Interviewer: The target is the TnpV protein from Bacillota: MKRKTKKINNHYVVDEIINHDENGYSGEAIELLAKFENYYEDLVSRQEAIIKEMDKLKAENKTNTVKFKQLFANKLNNSANLLILKQFGIH

The starting design is a 67-residue minibinder: SSSSSSDDDDDDDDDDDDFWNFLAEEVKKVLSNPLIREAFLKYVGGSGDFSEEEMVKLFVKFIDEVL

Structure prediction before any mutation:
Amino acid sequence: MKRKTKKINNHYVVDEIINHDENGYSGEAIELLAKFENYYEDLVSRQEAIIKEMDKLKAENKTNTVKFKQLFANKLNNSANLLILKQFGIH
Amino acid sequence: SSSSSSDDDDDDDDDDDDFWNFLAEEVKKVLSNPLIREAFLKYVGGSGDFSEEEMVKLFVKFIDEVL
Repeated sequence: MKRKTKKINNHYVVDEIINHDENGYSGEAIELLAKFENYYEDLVSRQEAIIKEMDKLKAENKTNTVKFKQLFANKLNNSANLLILKQFGIH
Repeated sequence: SSSSSSDDDDDDDDDDDDFWNFLAEEVKKVLSNPLIREAFLKYVGGSGDFSEEEMVKLFVKFIDEVL
């Protein structure tokens, strides 16, 4: 992945062309930012879905099932990814 | 039913211990990554003086409480 930003005077800047039109700003750096945002939102959405399904199984008293154990393992892995992002200030 | 095969001596009680062992192993794998471990210790505000079992329990609690 090619870096799209560099640090100048305590601020990050994009040293590639950013276009502006009636829909907003666009460019390769904007596309990359959107990919990171989509990844983060996917992690958050998955976490919410896992918790919702686990809560449903808890209410049905089905916490001692393969399904629940698999959901919990998936929650752990997804949470580890979120924790790494949080260490970089992404939350 | 007098002929229930689902309740023969293999009750869910042993599954609870097996689930904890499974969960602990998964957490240990996750926490073996130093980036994850450092991020977690920073989150809980500790100095890193937790035992491995304490780290596992805290991580599970963090996952349940953060979300």

Where do they meet?

Designer: Along a helical stretch of the target. The binder's first helix sets Phe19, Leu23 and Val27 against target Lys69, Phe72 and Leu76. Its second meets target Leu83, Ile84 and Gln87, and its third lies along the surface from Phe72 to Leu83. Every structure and outcome here is computed, not measured.

Interviewer: With that design as the reference, what do I36F and F40Y do?

Designer: In the binder's second helix, Ile36 rests on target Ile84, and Phe40 grazes Leu83. The variant ranks about the same, so the reference stays. Phe36 spreads over target Leu83, Ile84 and Gln87, while Tyr40 finds no lasting partner. Contacts gained near the binder's C-terminus may offset those lost at target Lys75.

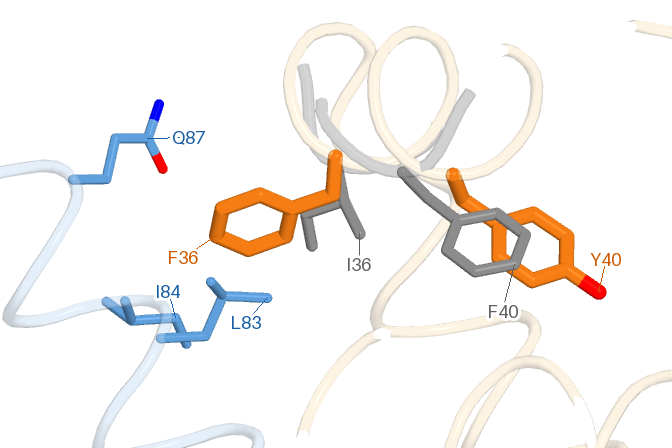
I36F and F40Y by target Leu83, Ile84 and Gln87, with old side chains gray, new ones orange and target residues blue. The close-ups each come from a single predicted structure, whose polar contacts are dashed; the text follows the consensus of the predictions, so the two can differ.

Interviewer: What about A39G with F59R?

Designer: Binder Ala39 touches target Leu83 and Gln87, and Phe59, in the third helix, leans on target Leu76. This pair ranks worse and is dropped. Its placement is uncertain, but glycine may loosen the helix, and arginine probably suits a leucine surface poorly. Either could be responsible.

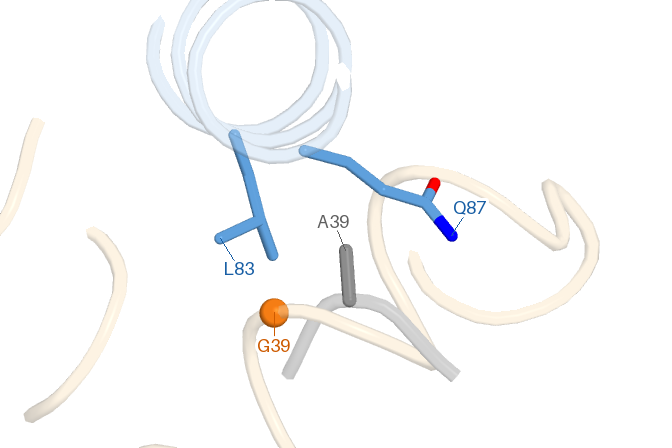
A39G overlaid on the reference pose, near target Leu83 and Gln87.

Interviewer: And E26I with I63W?

Designer: Glu26, in the binder's first helix, skims target Leu76. Binder Ile63 sits against target Lys75, Leu76 and Ser79, with a backbone hydrogen bond to Lys75. The result ranks worse and is set aside. No reliable arrangement emerges. Tryptophan may be too bulky here, though its effect cannot be separated from that of E26I.

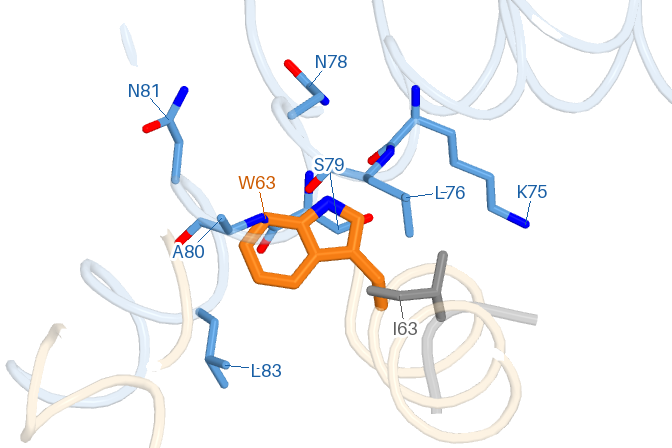
I63W overlaid on the reference pose, with target residues including Lys75, Leu76 and Ser79.

Interviewer: How do L35I and F59Y fare?

Designer: Binder Leu35 just reaches target Gln87, and Phe59 lies on Leu76. The ranking hardly moves. Ile35 meets target Ile84, and Tyr59 still covers Leu76, suggesting that another aromatic ring can do the same job.

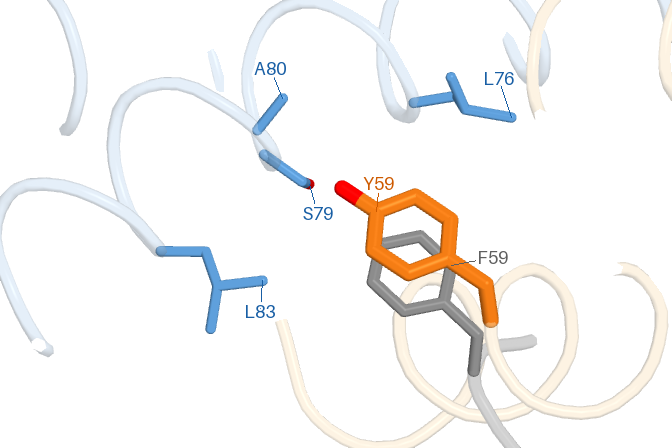
F59Y beside target Leu76, Ser79, Ala80 and Leu83.

Interviewer: What does D64E do?

Designer: Asp64, in the binder's third helix, brushes target Phe72 and Lys75. The variant ranks level with the reference. The longer glutamate settles against Phe72 with the same charge, apparently adding little.

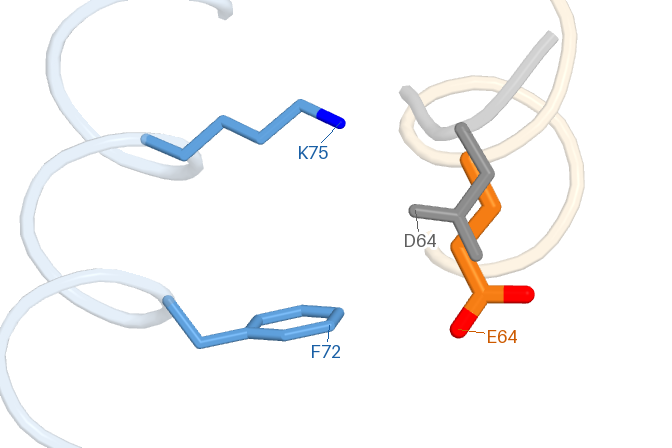
D64E next to target Phe72 and Lys75.

Interviewer: And L67Q?

Designer: Leu67, the binder's terminal residue, lightly touches target Gln47, Ile51 and Ser79. Its replacement ranks much the same. Gln67 lies against Ile51, so this loose end seems to accept a polar side chain.

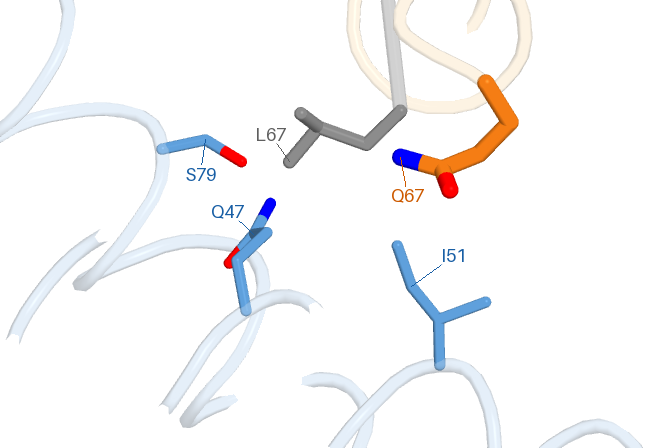
L67Q near target Gln47, Ile51 and Ser79.

Interviewer: What happens with D15E and L23I?

Designer: Asp15, in the binder's acidic leading loop, grazes target Lys69, while Leu23 spans target Phe72 and Leu76. There is no real shift in rank. Glu15 has no stable contact, and Ile23 keeps only Phe72. The first helix gains contacts elsewhere as the third loses some, which may balance out.

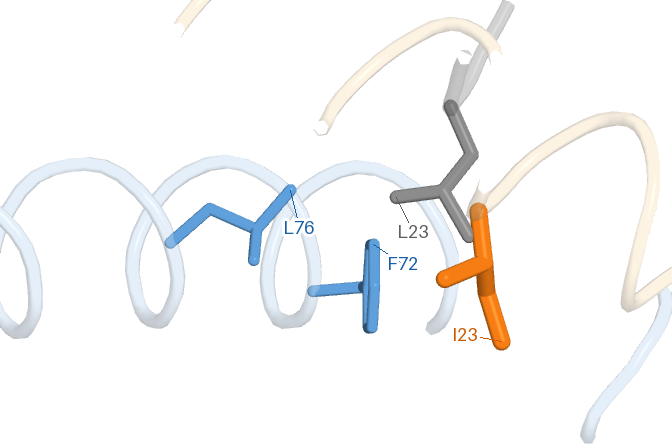
L23I with target Phe72 and Leu76.

Interviewer: And D15E alone?

Designer: This replaces only the aspartate that skims target Lys69, and it also ranks about the same. Glu15 again holds nothing steadily, although contacts shift along the helices. A longer acid seems to offer little here.

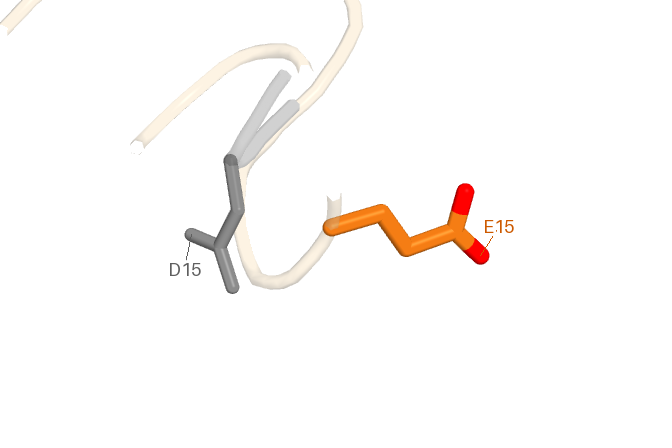
D15E, with no target residue close enough to draw.

Interviewer: What about D16R with E38D?

Designer: Binder Asp16, in the loop, has a glancing contact with target Asn64, as does second-helix Glu38 with target Gln87. The ranking is essentially unchanged. The modelled placement is too uncertain to explain why.

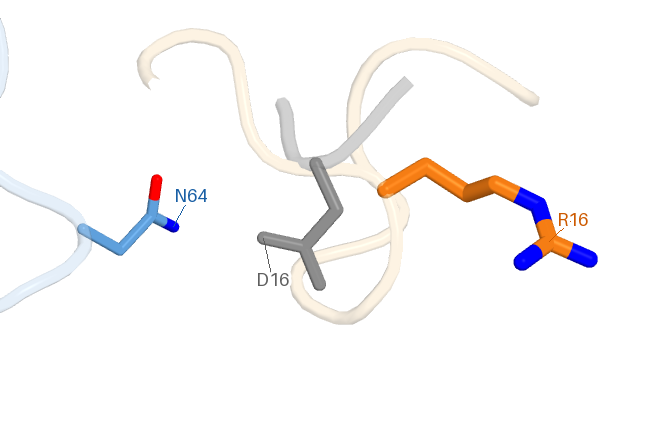
D16R overlaid on the reference pose, near target Asn64.

Interviewer: How about F19L and F62A?

Designer: Binder Phe19 rests on target Lys69, and third-helix Phe62 on target Leu83. The variant ranks about even with the reference. Losing both rings might be expected to cost packing, but without a dependable pose the contacts cannot explain this result.

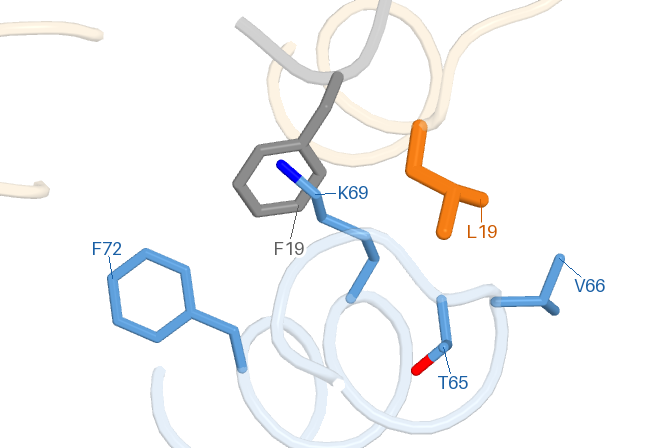
F19L among target Thr65, Val66, Lys69 and Phe72.

Interviewer: And L67K?

Designer: Again the change replaces the leucine lying loosely by target Gln47, Ile51 and Ser79. It ranks about the same. Where the lysine settles is unclear, but together with L67Q it suggests a tolerant position.

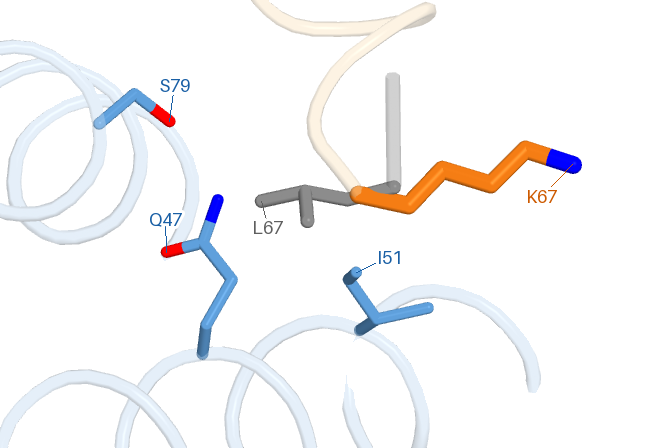
L67K near target Gln47, Ile51 and Ser79.

Interviewer: What comes of I36T?

Designer: Binder Ile36 lies against target Ile84. Threonine leaves the rank about where it is, so the starting design remains the reference. Thr36 touches target Ala80, and binder Tyr43 gains a hydrogen bond to target Lys86, while the backbone bond to Lys75 disappears. Like phenylalanine here, threonine seems to trade one set of contacts for another.

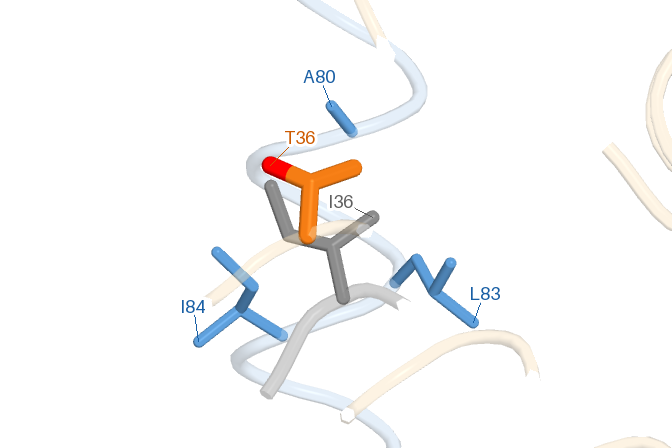
I36T beside target Ala80, Leu83 and Ile84.

Interviewer: What do D11M and E26N do?

Designer: Asp11, in the binder's loop, has no consistent partner, and Glu26 only skims target Leu76. This variant ranks far better and becomes the reference. Met11 lies against the target's Val66, while Asn26 lightly touches target Ala73, Leu76 and Asn77. The binder also gains packing on target Leu82, Leu83 and Lys86, and loses contacts at Lys75 and Gln87. Methionine may give the loop a hydrophobic foothold, and a shorter, neutral side chain may fit position 26 more easily. Neither change is isolated, so the credit belongs to the pair.

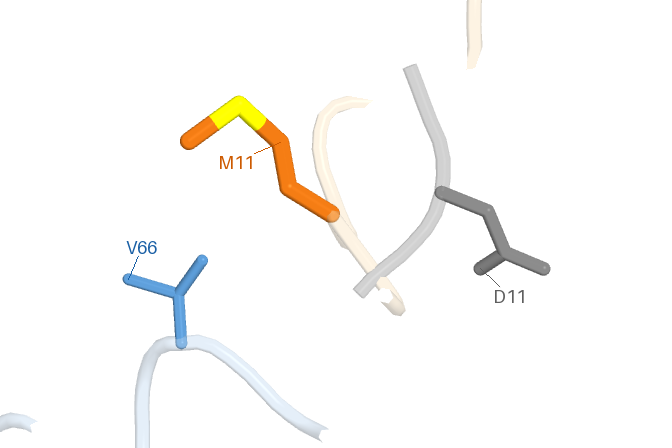
D11M with target Val66.

Interviewer: On that reference, what about D15M?

Designer: Binder Asp15 now makes no steady contact. With methionine the design ranks better, and the change is carried forward. Met15 rests on target Thr63, while binder Phe19 reaches target Phe68 and Phe22 meets Lys69. Since glutamate makes no difference in the starting design, nonpolar character probably matters more than added length.

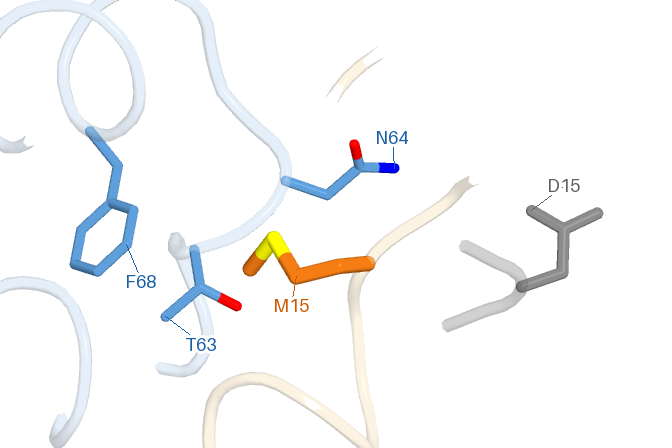
D15M near target Thr63, Asn64 and Phe68.

Interviewer: And A39L with V66N?

Designer: Binder Ala39 now only brushes target Gln87. The binder's own Val66, in the third helix, presses on target Lys86 and makes a backbone hydrogen bond to it. The pair ranks better, giving a new reference. Leu39 sits against Gln87, and Asn66 keeps the hydrogen bond without the packing. Binder Asp10 gains contacts with target Met54 and Phe72 and a salt bridge to Lys58. Losses include binder Asp64's salt bridge to target Lys75 and some first-helix packing. Leucine may fill space that alanine leaves open, but V66N or the loop's new contacts could also account for the gain.

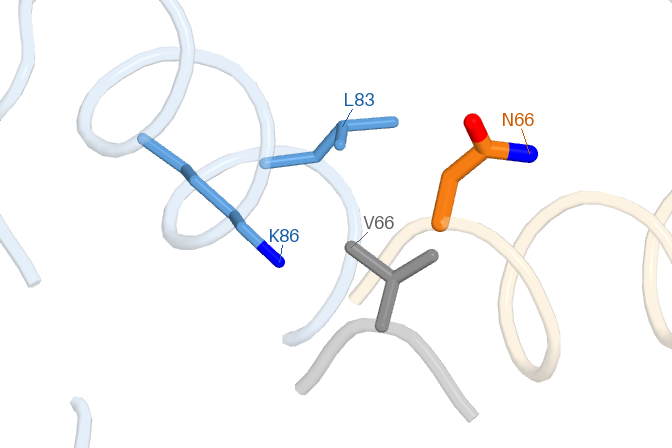
V66N beside target Leu83 and Lys86.

Interviewer: What does L35I do by itself?

Designer: Binder Leu35 now lies against target Ile84 and Gln87. The variant ranks about the same and is not kept. Ile35 touches Gln87 and Phe88, and binder Leu39 adds target Leu83. The branched isomer appears simply to redistribute the packing.

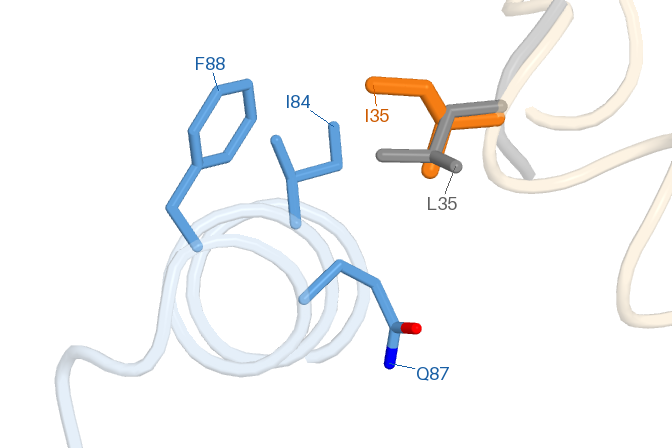
L35I with target Ile84, Gln87 and Phe88.

Interviewer: Which design ranks best overall?

Designer: The one carrying D11M, D15M, E26N, A39L and V66N. It ranks far better than the start, and its interface is predicted with confidence: SSSSSSDDDDMDDDMDDDFWNFLAENVKKVLSNPLIRELFLKYVGGSGDFSEEEMVKLFVKFIDENL

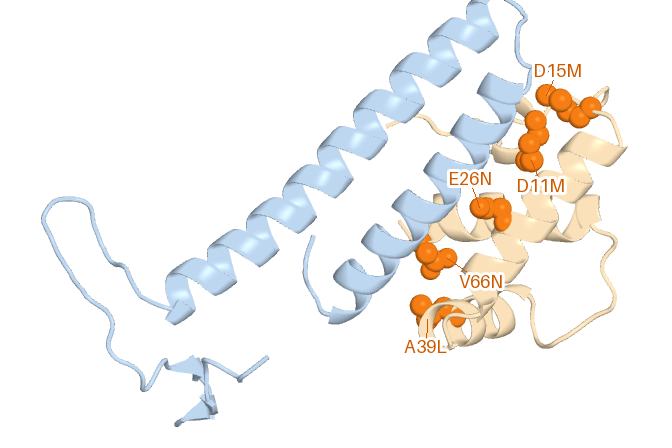
The whole final complex, with the target pale blue, the binder pale orange and the changed side chains as orange spheres.

Interviewer: So what does this target want from a binder?

Designer: The predictions favor a broad hydrophobic face with a few polar contacts. On the binder, aromatic Phe19, Phe22 and Phe59 join aliphatic Leu23 and Val60 to cover the target from Lys69 to Leu76. Nonpolar side chains at binder positions 35, 36, 39, 62 and 63 continue along target Ser79 to Gln87.

They also favor methionines in the binder's loop, where Met11 ends up on target Phe72 and Met15 on Thr63. Some acidity remains useful in the model, since binder Asp10 pairs with target Lys58 and Lys75. Binder Asn26 offers a neutral hydrogen bond to target Asn77, and Asn66 and Leu67 make backbone hydrogen bonds with target Lys86. Of the retained changes, only D15M shows its benefit alone.

The swaps at binder positions 35, 36, 64 and 67 make little difference. What the predictions disfavor is glycine at 39 combined with arginine at 59, and isoleucine at 26 combined with tryptophan at 63. That suggests keeping the helices firm and avoiding added charge or bulk against target Leu76.